# Substitutions in a nanobody modelled against a DUF4286 family protein

The target was a DUF4286 family protein from Paraburkholderia.

Target sequence: MKRHALIVFSNPVPGRESEFNEWYSQRHIQDVLEVPGFLSAQRFRLAQDDANAQWQYLAIYEFEAELPEGVLAELFNRAGSARMVLSDAMDMQHYSATPWVAITEKLGANPNPNPNPNPNR

Starting nanobody, numbered sequentially along the chain: QVQLQESGGGLVQAGGSLRLSCAASGRTSILFSTGWFRQAPGKEREFVAAIFWYFGGTKYVDSVKGRFTISRDNSKNTVYLEMNSLKPEDTAVYYCGARSFYDNDPSDFDPIDYWGQGTQVTVSS

Backbone model:
């Protein structure tokens, strides 16, 4: 089993951004987390306003699998069904979803380093 | 590796209908989108329609909106193009093209990762 990230870029239909965000944040990311293999989800918006940017919103998911194909096939099979209702406030003609495989452990910051560090690192 | 095979082309009178099929085989679980493209004699290959897997959206070139419908059958790894109210200007070789979700931007229809060999559609007046 290897850790992966699914990187999803998307946009709301013009004039329906609030409806898009409500559906995505309150329903969709939870439905994605129910797909076997998914571990976490977080949504982001473009940090600097730019009406001409290709993508205004980002979702980052983490999942475990040997290969991403099986996990993503199940995600895609659920999308649009009763288990994963979709919103027409999303621009469904322009979005991106790409899997990435981890090449390191997930490292966290250490605010209290070990006072006796291992001399043979 | 993915292989695509088109079928369903032929000769039809103006105002008639055809249904094209694009059957995918091989490592089909990597596919993110599948589309139809066409090339008339002496012209560049142009986008016709596409369907996406995740959010399921469809896209059409303006000249076919309301006449053509793209759909998929996940159990058969097959994408269809139902073409109604056909016109002589729809005459072309129709190609199935597919894109993998391993591309940096799989919603882009150009470039396509996998192509079929094409099927001829001829609409007589």
């Amino acid at each position: 089993m290897k850790r992966h990230a699914l990187i999803v870029f998307s946009n709301p239909v013009p004039g329906r951004e609030s409806e898009f965000n409500e559906w995505y944040s309150q329903r969709h990311i939870q439905d994605v987390l129910e797909v076997p293999g998914f571990l976490s989800a977080q949504r982001f918006r473009l940090a600097q306003d730019d009406a001409n940017a290709q993508w205004q919103y980002l979702a980052i998911y983490e999942f475990e699998a040997e290969l991403p194909e099986g996990v993503l096939a199940e995600l895609f099979n659920r999308a649009g069904s009763a288990r994963m209702v979709l919103s027409d406030a999303m621009d469904m003609q322009h979005y991106s979803a790409t899997p990435w495989v981890a090449i390191t452990e997930k490292l966290g910051a250490n605010p209290n380093p070990n006072p006796n560090p291992n001399p043979n690192r | 590796q993915v292989q695509l095979q088109e079928s369903g082309g032929g000769l039809v009178q103006a105002g008639g209908s055809l249904r094209l099929s694009c059957a995918a085989s091989g490592r089909t679980s990597i596919l993110f989108s599948t589309g139809w493209f066409r090339q008339a004699p002496g012209k560049e290959r142009e986008f016709v329609a596409a369907i996406f897997w995740y959010f399921g959206g469809t896209k059409y070139v303006d000249s076919v909106k309301g006449r053509f419908t793209i759909s998929r059958d996940n159990s058969k790894n097959t994408v269809y193009l139902e073409m109604n109210s056909l016109k002589p200007e729809d005459t072309a070789v129709y190609y199935c093209g597919a894109r993998s979700f391993y591309d940096n931007d799989p919603s882009d229809f150009d470039p396509i990762d996998y192509w079929g060999q094409g099927t001829q559609v001829t609409v007589s007046s």

All structures and binding outcomes here were computed, and none was measured.

## Round 1: I30Y

Binder Ile30, in CDR1, rested against target Glu69. The substitution was disfavored by the calculation. The variant could not be placed reliably, possibly because the larger ring fitted poorly beside Glu69.

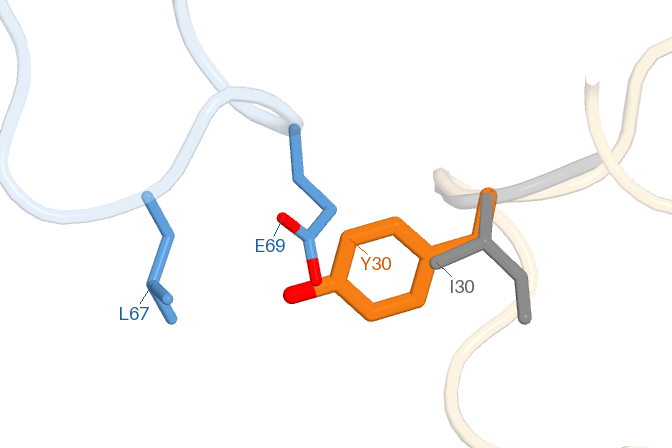
I30Y overlaid on the parent's pose near target Leu67 and Glu69, with the old side chain gray, the new one orange and target residues blue. Dashes in these pictures mark polar contacts in a single prediction; the text goes by what most predictions agree on, which may be fewer bonds.

## Round 2: S29K + F101M

Binder Ser29 touched target Glu69, while Phe101 in CDR3 lay against target Glu69, Leu72, Phe76 and Pro99. The pair ranked better and became the parent. Lys29 additionally reached target Ala73, and Met101 kept the ring's partners. Either lysine's reach or methionine's flexibility may have helped, as neither was tested alone.

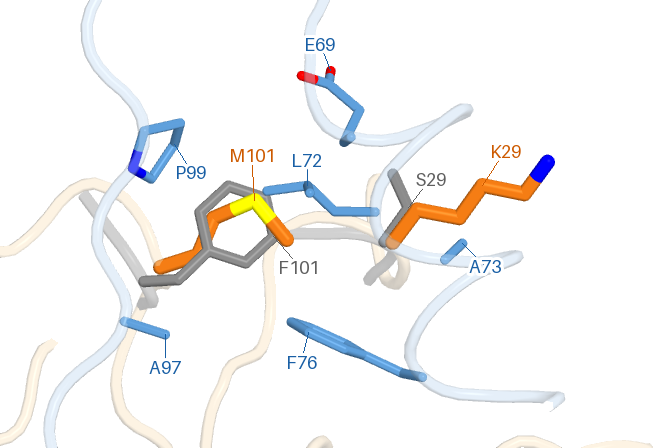
S29K + F101M with target Glu69, Leu72, Ala73, Phe76 and Pro99.

## Round 3: D103N

Asp103 in CDR3 only grazed target Thr98. The variant came out ahead in the prediction and was carried forward. Asn103 made no persistent target contact, so the contacts did not explain the gain, although removing a negative charge may have mattered.

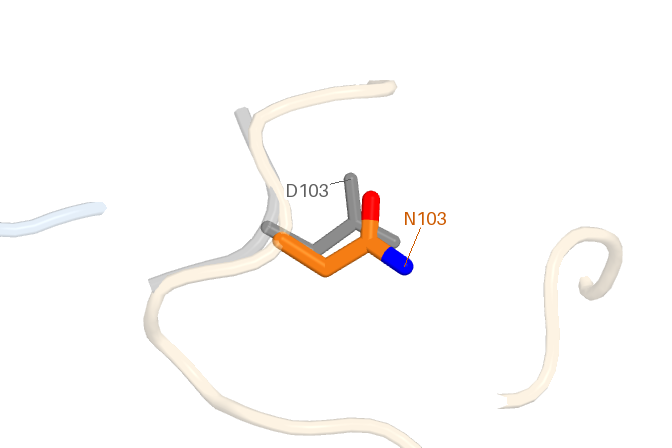
D103N, with no target residue near enough to draw.

## Round 4: G56M

Gly56 in CDR2 formed a backbone hydrogen bond with target Tyr95. Methionine ranked far worse, and no dependable binding mode emerged. A close backbone approach may have left little room for a side chain.

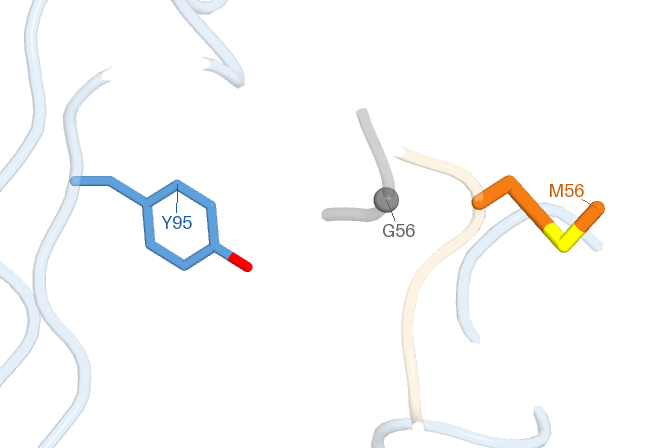
G56M beside target Tyr95.

## Round 5: M101L

Binder Met101 contacted target Glu69, Leu72, Phe76 and Pro99. Leucine ranked about level with the parent, which was retained. It touched the same residues, suggesting that this largely nonpolar patch accepted either hydrophobic shape.

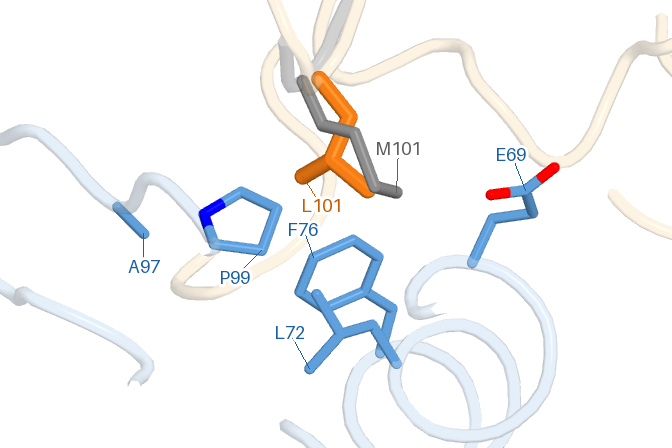
M101L among target Glu69, Leu72, Phe76 and Pro99.

## Round 6: R27L + Y54F + Y102F

Binder Arg27 formed a salt bridge with target Glu69. Binder Tyr54 and Tyr102, besides packing against the target, hydrogen-bonded to its His28 and Glu69, respectively. The calculation strongly disfavored the combination and gave no reliable complex. Each substitution removed a polar group used at the interface, a plausible cost that could not be assigned to any one of them.

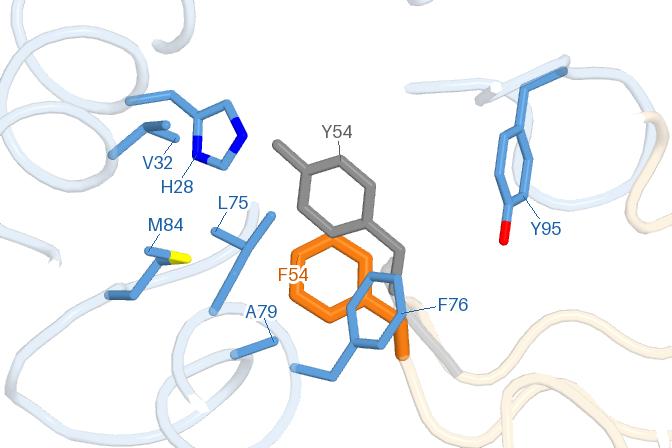
Y54F with target His28, Leu75, Phe76, Ala79 and Tyr95.

## Round 7: G57S

Gly57 in CDR2 lightly brushed target Met92. Serine came out far behind in the prediction. It packed against Met92 and hydrogen-bonded to its backbone, and other new contacts included a hydrogen bond from binder Asn74 to target Asn77. However, binder Tyr54 lost target Ala79 and binder Phe55 lost target Val8. Altered seating of these rings may have outweighed the additions, though the contacts alone did not settle this.

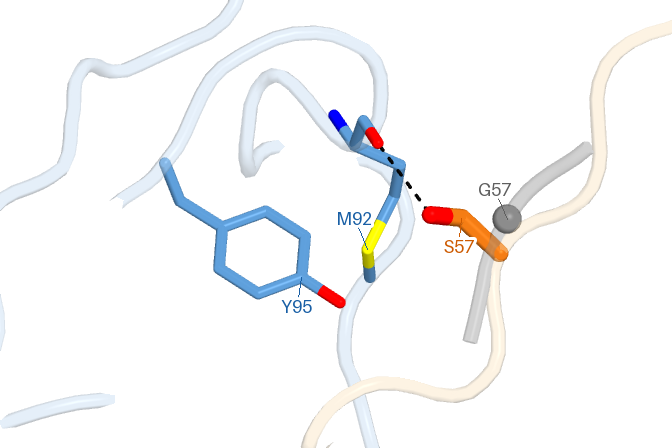
G57S near target Met92 and Tyr95.

## Round 8: M101I

The parent's Met101 lay against target Glu69, Leu72, Phe76 and Pro99. Isoleucine left the ranking essentially unchanged and was not adopted. It lost Leu72 but kept the other partners, again suggesting tolerance of different hydrophobic side chains.

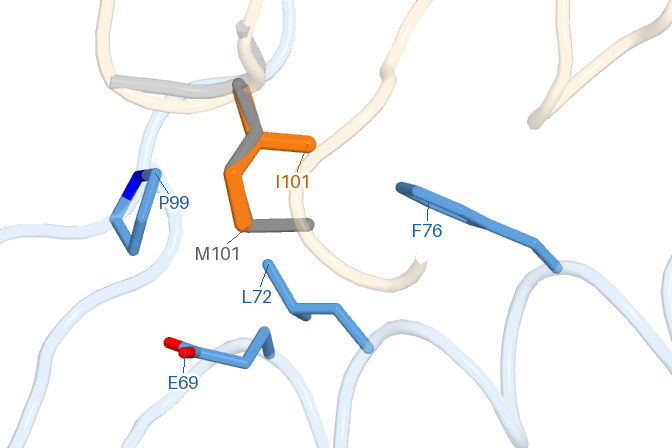
M101I with target Glu69, Leu72, Phe76 and Pro99.

## Round 9: I30P

Binder Ile30 still touched target Glu69. Proline was neither favored nor disfavored, and the parent stood. Pro30 contacted target Glu69 and Leu72. Elsewhere, binder Tyr54 gained a backbone hydrogen bond to target Tyr95, while binder Tyr102 lost its bond to Glu69. These changes may have offset each other, with compact proline fitting where tyrosine had not.

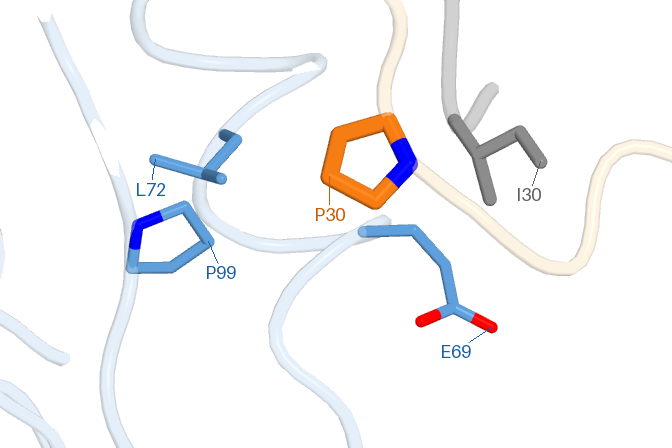
I30P near target Glu69, Leu72 and Pro99.

## Round 10: Y54K

Tyr54 in CDR2 sat among target Val8, His28, Leu75, Phe76, Ala79 and Ala97, hydrogen-bonding to His28. Lysine ranked far worse and left the nanobody's placement uncertain. Exchanging an aromatic ring for a charge probably suited this mostly hydrophobic pocket poorly.

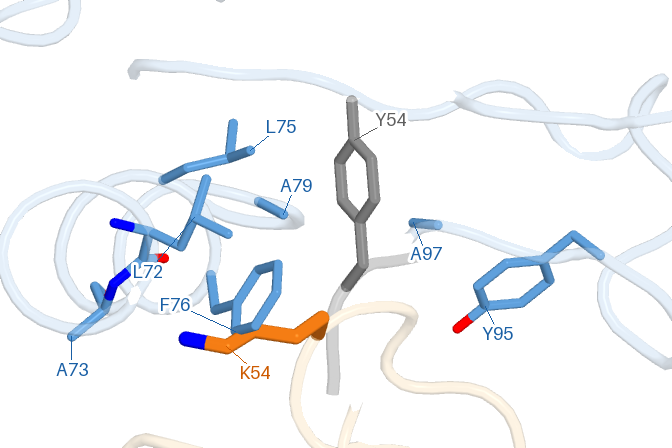
Y54K overlaid on the parent's pose, with target Leu75, Phe76, Ala79 and Ala97.

## Round 11: Y54F + G56Y

Binder Tyr54 hydrogen-bonded to target His28, and binder Gly56 to target Tyr95. The double substitution was heavily disfavored, with no trustworthy arrangement of the chains. Bulk at position 56 was a plausible cause, given G56M, but the missing hydroxyl at position 54 may also have contributed.

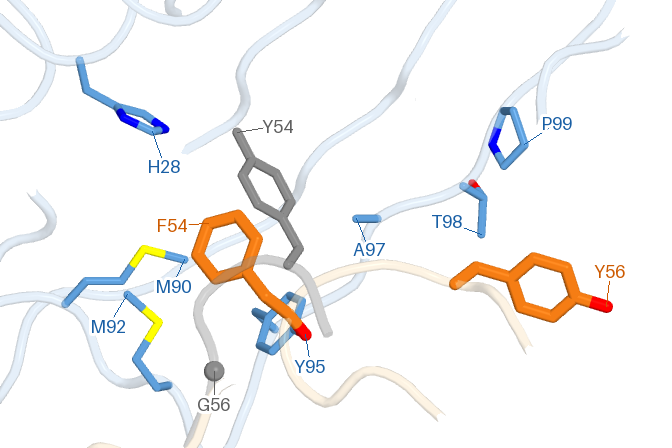
Y54F + G56Y with target His28, Met90, Met92, Tyr95 and Ala97.

## Round 12: Y102W

Tyr102 in CDR3 contacted target Pro68, Glu69 and Pro99 and hydrogen-bonded to Glu69. Tryptophan came out behind the parent. It kept only Pro68, although binder Asn104 gained contact with target Thr98. The larger ring apparently could not reproduce tyrosine's fit and hydrogen bond.

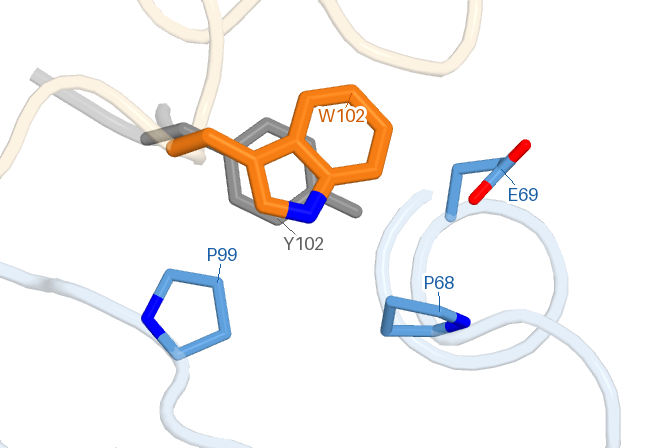
Y102W beside target Pro68, Glu69 and Pro99.

## Round 13: F55W

Phe55 in CDR2 nestled among target Val8, His28, Leu86, Met90 and Tyr95, with a backbone hydrogen bond to Tyr95. The variant ranked far worse. Trp55 reached target Trp23, Tyr24 and Met92 but lost Val8, His28 and the hydrogen bond. Accommodating the indole may have pulled the loop's backbone out of position.

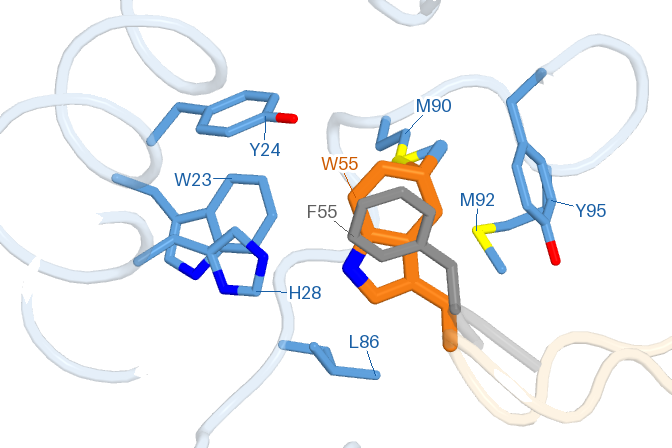
F55W among target Trp23, Tyr24, His28, Leu86, Met90, Met92 and Tyr95.

## Round 14: Y54E + T58S + Y102L

Binder Tyr54 occupied the pocket by target His28, Thr58 made a backbone hydrogen bond with target Gln93, and Tyr102 bonded to target Glu69. The prediction put this variant far behind, without a credible docked structure. A carboxylate in the hydrophobic pocket and the loss of both tyrosines were likely liabilities, though the effects were not separated.

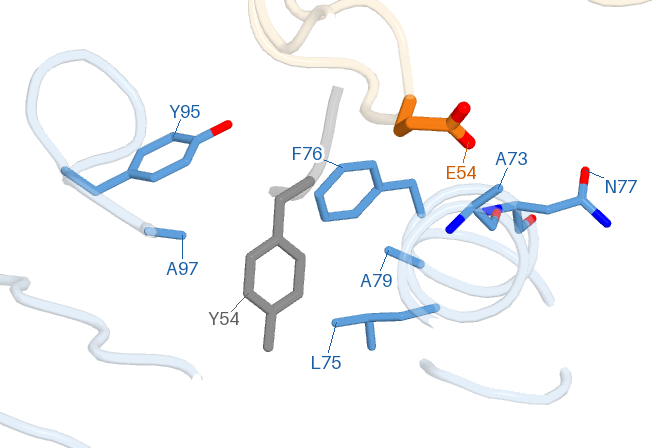
Y54E overlaid on the parent's pose, with target Leu75, Phe76, Ala79 and Tyr95.

## Round 15: T34I + D105W + P106S

Binder Thr34 and Asp105 had no lasting target contacts. Binder Pro106 touched target Trp55 and made a backbone hydrogen bond with target Gln54. The calculation favored the combination, which became the parent.

The pose shifted, and Trp105 packed against target Leu6, Leu72, Phe76, Ala97 and Pro99, forming a backbone-to-backbone hydrogen bond with Ala97. Ile34 had no steady partner, and Ser106 only skimmed target Tyr95. Binder Asn104 gained a hydrogen bond to target Ser96, while binder Thr58 lost its bond to target Gln93. Binder Phe55 traded target Val8 for Met92, and binder Met101 traded target Pro99 for Pro68. Covering nonpolar surface with tryptophan was a plausible reason for the gain, but no variant isolated it.

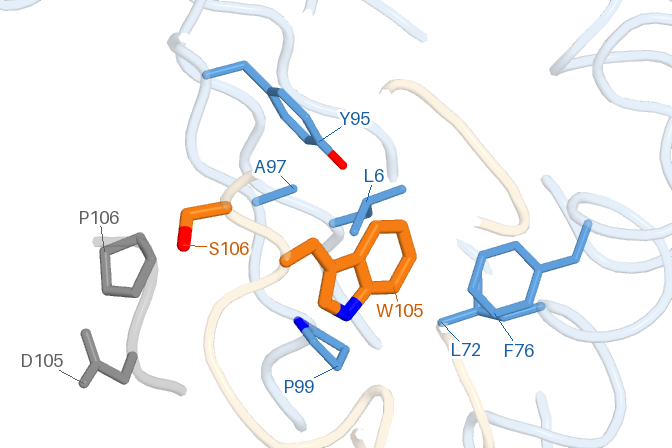
D105W + P106S, with the old binder overlaid on the new pose, near target Leu6, Leu72, Phe76, Tyr95, Ala97 and Pro99.

## Round 16: Y102D

Binder Tyr102 now touched target Pro68 and Glu69, still hydrogen-bonding to the latter. Aspartate ranked far worse and yielded no well-defined complex. It removed the ring and probably brought a repelling negative charge near Glu69.

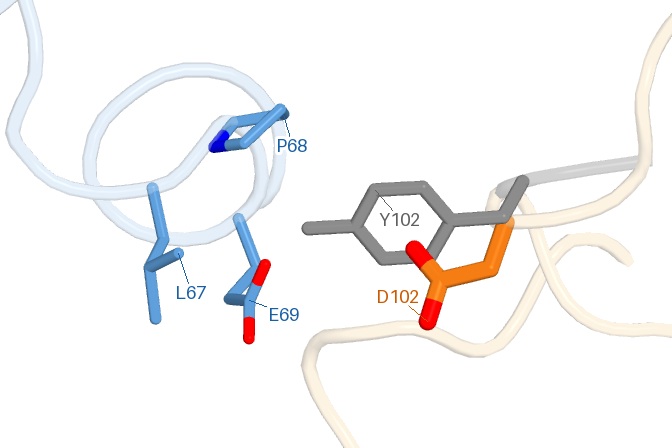
Y102D overlaid on the parent's pose near target Leu67, Pro68 and Glu69.

## Final design and target preferences

The best design came from round 15 and carried S29K + T34I + F101M + D103N + D105W + P106S. It ranked far better than the starting nanobody, and its interface was predicted with confidence.

Final sequence: QVQLQESGGGLVQAGGSLRLSCAASGRTKILFSIGWFRQAPGKEREFVAAIFWYFGGTKYVDSVKGRFTISRDNSKNTVYLEMNSLKPEDTAVYYCGARSMYNNWSSDFDPIDYWGQGTQVTVSS

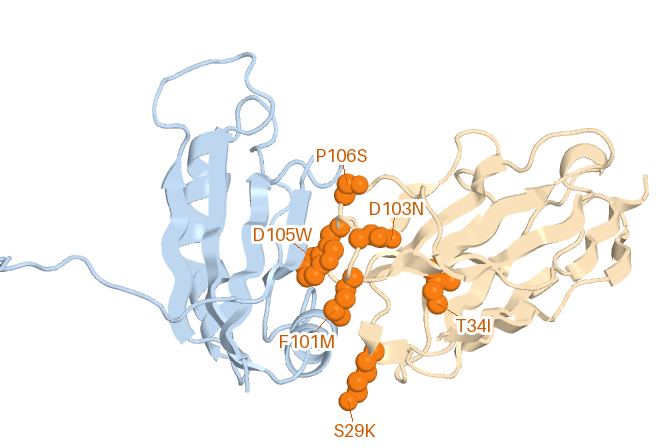
The whole final complex, with the target pale blue, the binder pale orange and side chains that differ from the start as orange spheres.

The predictions favored aromatic side chains from CDR2 and CDR3 on the target's nonpolar surface. In CDR2, these were Tyr54, by target His28 and Phe76, and Phe55, by target Leu86, Met90 and Tyr95, with glycines preferred at positions 56 and 57. In CDR3, Trp105 bridged the target's helix and strands, although it was favored only as part of a combination. Binder position 101 accepted methionine, leucine or isoleucine about equally.

Around target Glu69, the favored design offered positive charges and hydrogen-bond donors through Arg27, Lys29 and Tyr102. Asparagine was preferred to aspartate at binder position 103.

The calculations argued against charge at binder position 54, side chains at 56 or 57, aspartate at 102, and extra aromatic bulk at 30, 55 or 102.